A lone isoleucine, set in a strand beside a cluster of aspartates and glutamates, gives a hydrophobic foothold on an otherwise polar and largely acidic site. The site belongs to a glyoxalase-like domain-containing protein from Actinomycetes, and the binder is a nanobody. All structures and changes in binding described here come from a computer model's assessment of the interface, and none has been measured.

Target sequence: MTASVRNITFDCADPWALSGFWQEVTGYPRHPEDAPGDDEISLVAPDGAGPGLLFIRVPEGKSVKNRLHLDLQPGTGRDQETDRLIALGATVFEDHRLPDGRGWVTLADPEGNEFCVERSAAERAATAPPTPQRAAAPEAAQQSVALEEPAAEPPMP

Starting nanobody: QVQLVESGGGLVQPGGSLRLSCAASGFSVTRYPMGWFRQDPGKEREFVAALSNDGGDTAYADSVKGRFTISRDNAKNTLYLQMNNPKPEDTAVYYCARARFSRFTTAEEEYKYWGQGTQVTVSS

Computed backbone of the complex, before any changes:
């Protein structure tokens, strides 16, 4: 039997404010006993939804890029979610979107933690790498524009 | 808004028993670790016992193991310290405390909220 991830913990300067941002991302409610000013705020995952998020006040600030980050798959569209999160206080760290709709955007949350917004499941299906077109020996291929081998899914850093 | 109020202190004879209570308000006793600490005049405060937020973990100072028991009543939002077979060296002001974070700890510096204390005197 192996361990399960119970919480993903954010060391932060302002647990209430940062948990508010991630509450908008996840829809997870704050624990009802937690209050503004508390040194620890919990976002409670619904049963079976995965780990909760925990936010704890620490004196240390961020000095280098994180070496662990979350990858989000939105229920809506990638670009719609990206715009929504920017309006809520995220900033663009790196934009890796491709003209054909593939790729991702790396954002930073209000305390500078990097995370990625990927395509939704529907967008993955709609923008799957093209199958190499075969000109049928007796017939022309039906596919539009010449395509090469599908690009690998862009690596996340 | 977090408040801790100790009660139950007093004079006890060696070999007797005494139960301290800590009524908590402003939070649920099941949300954070809580503990008991004690202090003689002129000395550093020392750890006595701690209970985890889920009640599954306890810790005791070596000097009280087997004699003192930490427990709580969730319905009354109250922490207890049962002091059996007290000794003269147990004479101290006893403080109830709540940890800053939900993680279990016995380290005094991790405790943020403190009661006013209750005197326990073990006579000869």
């Amino acid at each position: 039997m192996t361990a399960s991830v119970r919480n993903i913990t954010f060391d932060c300067a302002d647990p209430w404010a940062l948990s508010g941002f991630w509450q908008e991302v996840t829809g997870y409610p704050r624990h009802p006993e937690d209050a503004p000013g508390d040194d620890e705020i919990s976002l409670v995952a619904p049963d079976g939804a995965g780990p909760g998020l925990l936010f704890i006040r620490v004196p240390e600030g961020k000095s280098v890029k994180n070496r662990l980050h979350l990858d989000l798959q939105p229920g809506t569209g990638r670009d719609q979610e990206t715009d929504r999160l920017i309006a809520l206080g995220a900033t663009v760290f790196e934009d890796h979107r491709l003209p054909d709709g593939r790729g991702w955007v790396t954002l930073a949350d209000p305390e500078g933690n990097e995370f990625c917004v990927e395509r939704s499941a529907a967008e993955r299906a709609a923008t799957a790498p093209p199958t190499p077109q075969r000109a049928a020996a007796p017939e022309a291929a039906q596919q539009s524009v010449a395509l090469e081998e599908p690009a690998a899914e862009p690596p996340m850093p | 808004q977090v408040q801790l109020v100790e009660s139950g202190g007093g004079l006890v004879q060696p070999g007797g028993s005494l139960r301290l209570s800590c009524a908590a308000s402003g939070f649920s006793v099941t949300r954070y670790p809580m503990g008991w600490f004690r202090q003689d005049p002129g000395k550093e405060r020392e750890f006595v016992a701690a209970l985890s937020n889920d009640g599954g973990d306890t810790a005791y100072a070596d000097s009280v193991k087997g004699r003192f028991t930490i427990s709580r009543d969730n319905a009354k939002n109250t922490l207890y310290l049962q002091m059996n077979n007290p000794k003269p060296e147990d004479t101290a002001v006893y403080y109830c405390a709540r940890a800053r974070f939900s993680r279990f700890t016995t380290a005094e510096e991790e405790y943020k909220y403190w009661g006013q204390g209750t005197q326990v005197t073990v006579s000869s």

Residues are numbered sequentially along each chain, without an antibody numbering scheme. In the starting complex, the binder's R31, in CDR1, lies against the target's H31 and forms a salt bridge with D34. From CDR3, R100 and K112 pair with the target's D39, S102 hydrogen-bonds to E40, and F101 rests on D39, E40 and the isoleucine, I56. This nanobody is the initial lead, and each design is built on and compared with the current lead.

The first design changes F to R at position 101 and is expected to reduce affinity sharply. The model cannot place the variant with confidence, so no new contacts can be described. Arginine might seem a good match for two acidic neighbors, but the result suggests that this position needs a nonpolar surface to lay against the target's I56.

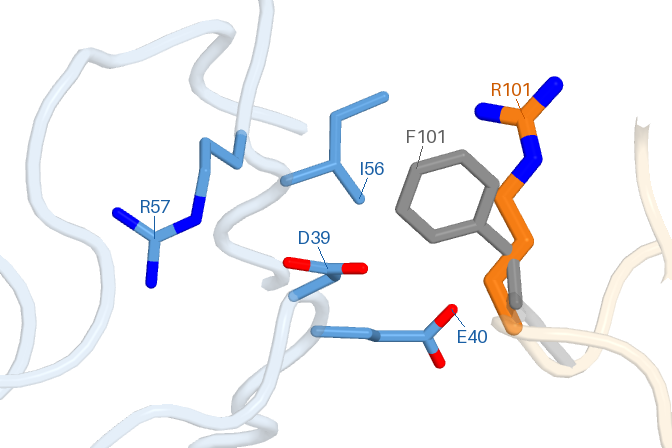
F to R at position 101, laid onto the earlier pose near D39, E40, I56 and R57, with the old side chain gray, the new one orange and target residues blue. Only one of the repeated predictions is pictured each time, with dashes for its possible hydrogen bonds; the discussion ignores those that don't recur across predictions.

Substituting R to K at both positions 31 and 103 is expected to reduce affinity. No reliable pose emerges. In the lead, R31 engages the target's H31 and D34, while R103 only grazes I56. Lysine keeps the charge but lacks arginine's flat guanidinium group, which could matter at either position.

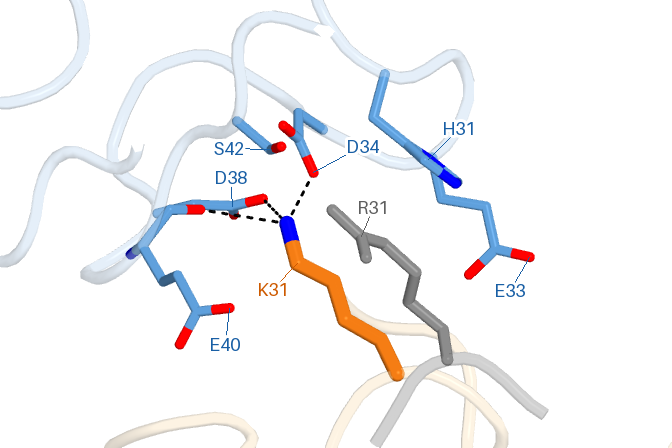
R to K at position 31, with target residues H31, E33, D34, D38, E40 and S42.

With R to A at position 31 and Y to F at position 32, a large reduction in affinity is expected. Again the placement is uncertain. Alanine can neither pair with the target's D34 nor cover H31 as arginine does, which is a plausible cause. However, Y32, which brushes the target's D38 and E40, loses its hydroxyl at the same time.

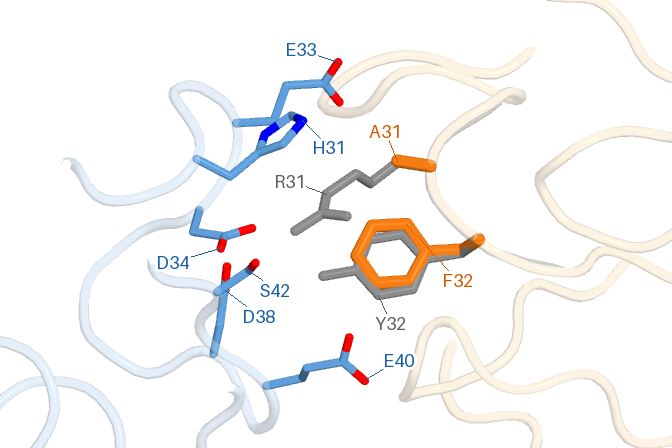
R to A at position 31 and Y to F at position 32, laid onto the earlier pose near the target's H31, D34, D38 and E40.

The next design combines F to L at position 101 with Y to F at position 111, and is expected to enhance affinity. Leucine rests on the target's D39, E40 and I56 just as phenylalanine did, so an aromatic ring is not required there. Position 111 makes no lasting contact in either form. Nearby, the binder's K112 gains a hydrogen bond to the backbone of the target's G37, perhaps because CDR3 settles differently. Neither substitution can be credited alone, and both pass into the current lead.

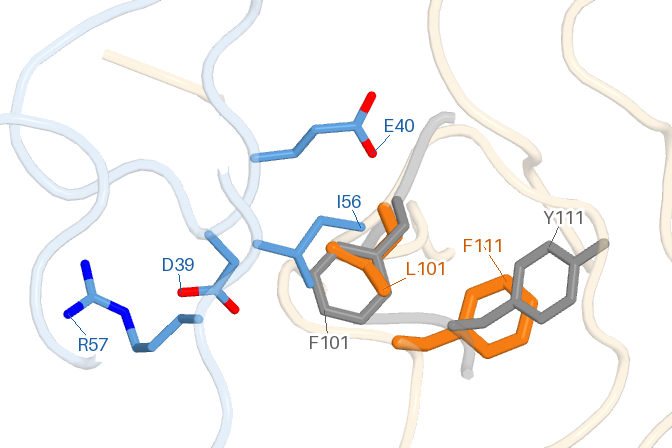
F to L at position 101 and Y to F at position 111, with target residues D39, E40, I56 and R57.

Changing R to Y at position 100 and L to I at position 101 is expected to reduce affinity. In the current lead, R100 forms a salt bridge with the target's D39 and a hydrogen bond to the backbone of R57. Tyrosine still lies against D39 but makes neither bond, and the binder's K112 lets go of G37. Isoleucine keeps leucine's partners. The lost charge, the bulky ring or isoleucine's branch close to the backbone could each contribute.

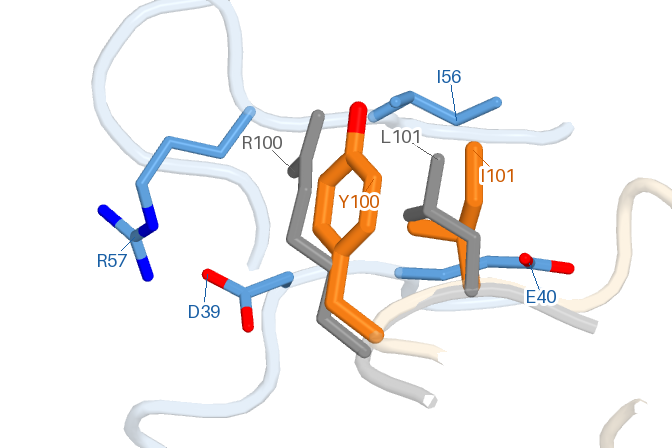
R to Y at position 100 and L to I at position 101, with target residues D39, E40, I56 and R57.

A steep reduction in affinity is expected from K to R at position 112 together with Y to F at position 113. Both substitutions look conservative, yet the model finds no dependable pose. K112 bridges the target's G37 backbone and D39 side chain, an arrangement that a broader guanidinium group may not fit. Y113 only skims D38, but the loss of its hydroxyl cannot be ruled out as a cause.

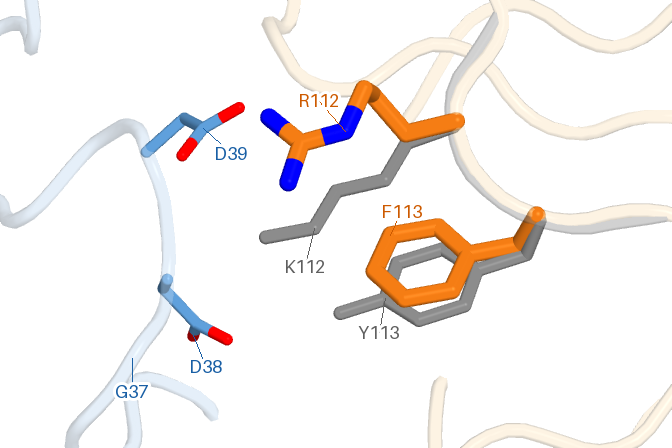
K to R at position 112 and Y to F at position 113, laid onto the earlier pose near the target's G37, D38 and D39.

F to W at position 27, in CDR1, accompanied by D to S at position 57, in CDR2, is expected to enhance affinity. Tryptophan touches the target's E33 as lightly as phenylalanine did, and the binder's position 57 remains without a steady partner. The new interaction is elsewhere: the binder's R31 adds a salt bridge to E33. The larger ring may reposition CDR1, or removing a negative charge may ease the approach to an acidic surface. Both substitutions join the current lead.

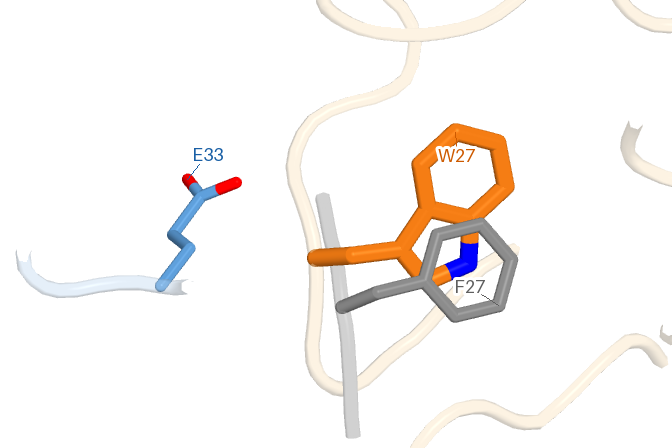
F to W at position 27, with the target's E33.

A design carrying L to Y at position 101 and Y to L at position 113 is expected to reduce affinity greatly. Its position on the target is unresolved. Tyrosine brings bulk and a polar hydroxyl to the spot where leucine meets the target's I56, while position 113 gives up the ring that lay near D38. Either could unsettle CDR3.

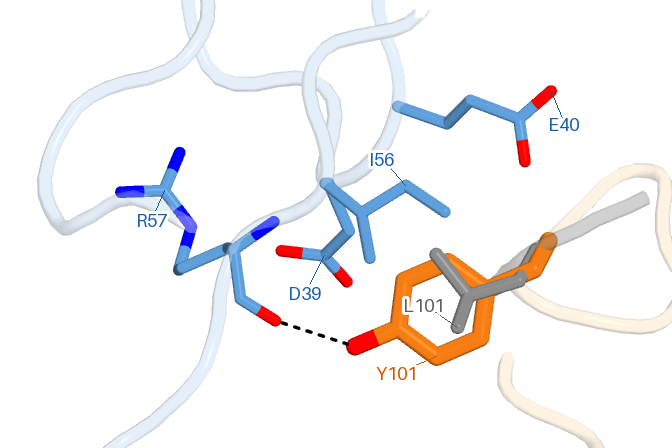
L to Y at position 101, with target residues D39, E40, I56 and R57.

On its own, T to N at position 30 is expected to enhance affinity. Neither residue makes a persistent contact with the target, but the binder's S28 gains a hydrogen bond to the target's E33. The effect therefore appears indirect, possibly because asparagine permits a CDR1 backbone shape that presents the serine better. N30 is carried forward in the current lead.

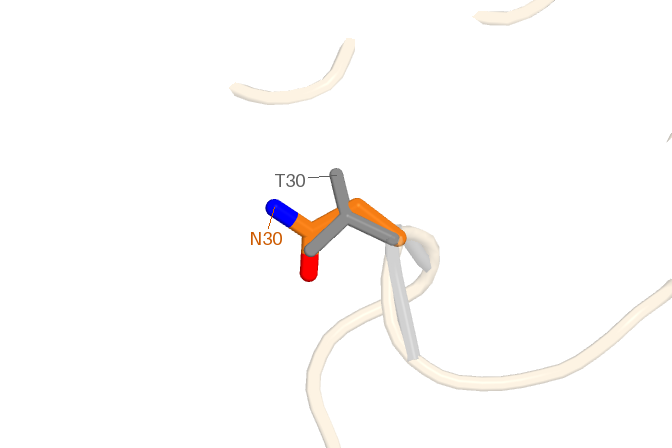
T to N at position 30, with no target residue close enough to be drawn.

R to Y at position 31 is expected to reduce affinity severely. In the current lead, this arginine hydrogen-bonds to the target's H31, lies against H31 and E33, and forms salt bridges with E33 and D34. The tyrosine variant has no trustworthy pose. Because this substitution is made alone, it points directly to position 31, where a neutral ring apparently cannot replace a cation between two carboxylates.

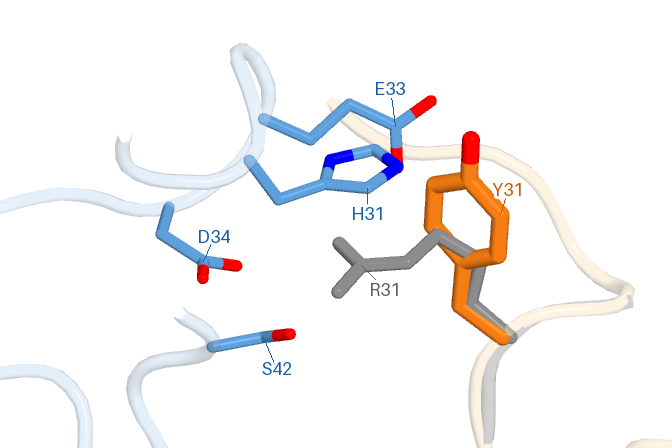
R to Y at position 31, laid onto the earlier pose near the target's H31, E33, D34 and S42.

Pairing W to F at position 27 with A to P at position 107 is expected to bring a large reduction in affinity. The model is unsure where this variant sits. W27 only brushes the target's E33 and A107 has no stable contact, so the contacts do not explain the result. Earlier leads carried F27, which casts some suspicion on proline and its restriction of the CDR3 backbone, but the two effects are not separated.

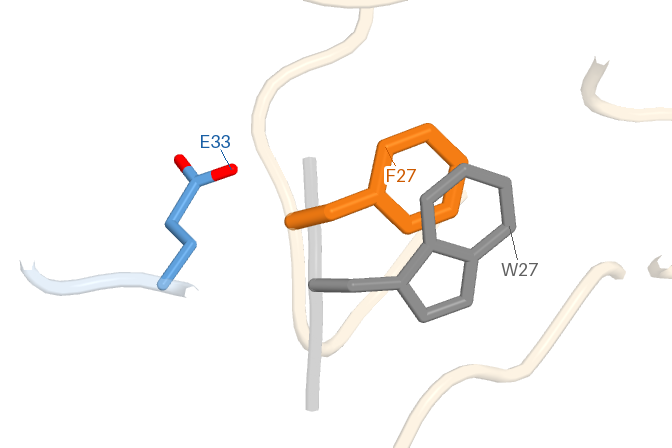
W to F at position 27, with the target's E33.

Substituting R to K at position 100 is expected to leave affinity essentially unchanged. Lysine stays against the target's D39 but loses the salt bridge and the hydrogen bond to the R57 backbone, and the binder's K112 again releases G37. These bonds therefore seem dispensable, and their loss alone is unlikely to explain the earlier design with Y100 and I101. A flexible positive side chain near D39 may be enough. The current lead keeps R100.

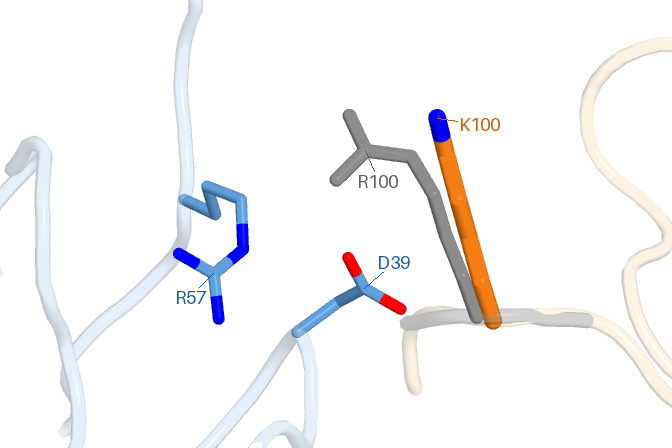
R to K at position 100, with target residues D39 and R57.

R to K at position 31, now made alone, is expected to reduce affinity. Lysine still lies against the target's H31 and E33 and pairs with D34, but the hydrogen bond to H31 and the salt bridge to E33 disappear. Charge thus seems to do only part of the job here. Arginine spreads its hydrogen-bond donors over a wide group that can serve several partners at once.

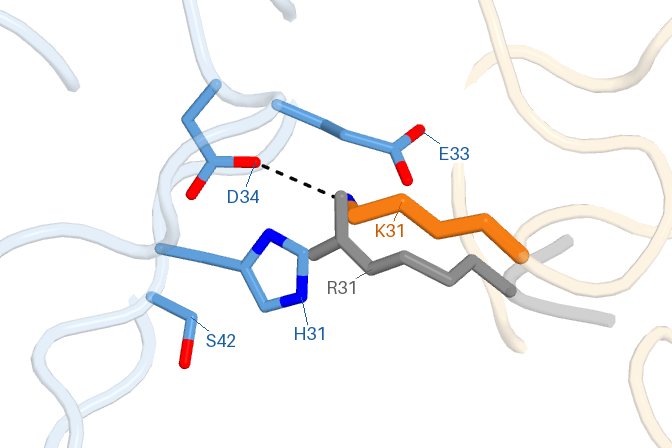
R to K at position 31, with target residues H31, E33, D34 and S42.

For L to Y at position 101 combined with Y to E at position 113, the expected reduction in affinity is large. Tyrosine keeps leucine's contacts and even adds a hydrogen bond to the backbone of the target's R57. Glutamate, however, loses the light contact with D38, and the binder also gives up the R31 salt bridge to E33 and the K112 hydrogen bond to G37. Repulsion between E113 and the acidic loop is plausible. Still, both designs with Y101 also alter position 113, so the blame cannot be assigned.

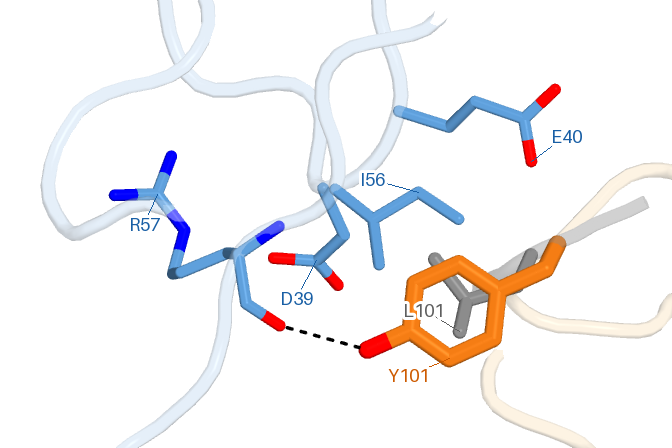
L to Y at position 101, with target residues D39, E40, I56 and R57.

S to Y at position 28 is expected to reduce affinity markedly. The backbone hydrogen bond to the target's E33 survives, but serine's side-chain hydrogen bond gives way to a ring pressed against the glutamate. Tyrosine's hydroxyl probably lies too far out to reach the carboxylate, and the added packing does not appear to compensate.

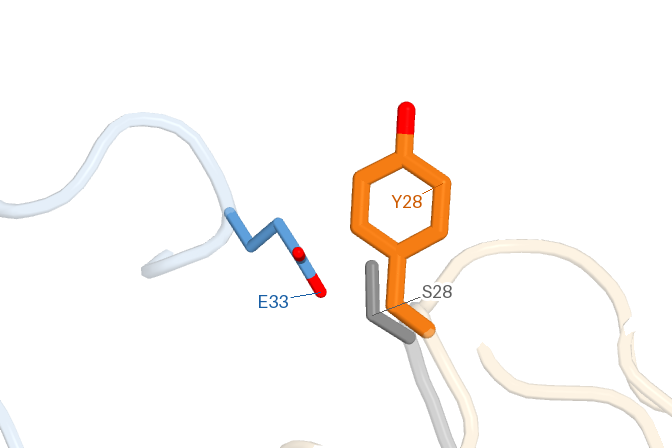
S to Y at position 28, with the target's E33.

The best design overall is the lead established by T to N at position 30, which carries W27, N30, S57, L101 and F111. Its predicted affinity is far higher than that of the starting nanobody, although the modelled interface is only moderately confident.

Final nanobody: QVQLVESGGGLVQPGGSLRLSCAASGWSVNRYPMGWFRQDPGKEREFVAALSNDGGSTAYADSVKGRFTISRDNAKNTLYLQMNNPKPEDTAVYYCARARLSRFTTAEEEFKYWGQGTQVTVSS

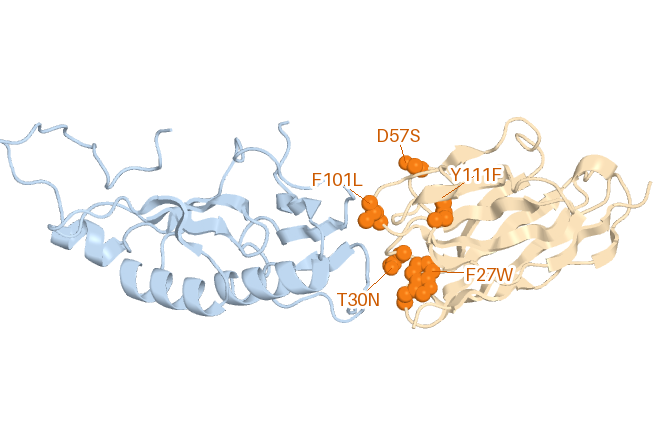
The whole final complex, with the target pale blue, the binder pale orange and the side chains that differ from the start shown as orange spheres.

Against this target, the predictions favor a binder that meets the acidic loop with well-placed positive charges and hydrogen-bond donors. In CDR1, position 31 calls for arginine, which spans the target's H31, E33 and D34, and position 28 favors a small serine that bonds to E33. In CDR3, the target's D39 is met by arginine or lysine at position 100 and by lysine at position 112. Position 101 suits a nonpolar side chain such as leucine against I56, while S102 bonds to E40, though no substitution tests it. Residues with little direct contact also deserve attention, as N30 shows.

The predictions argue against replacing R31, even with lysine, against arginine at position 101 and against tyrosine at position 28. Tyrosine at 100 or 101, proline at 107, arginine at 112 and any replacement of Y113 also warrant caution, although each appears only alongside another substitution.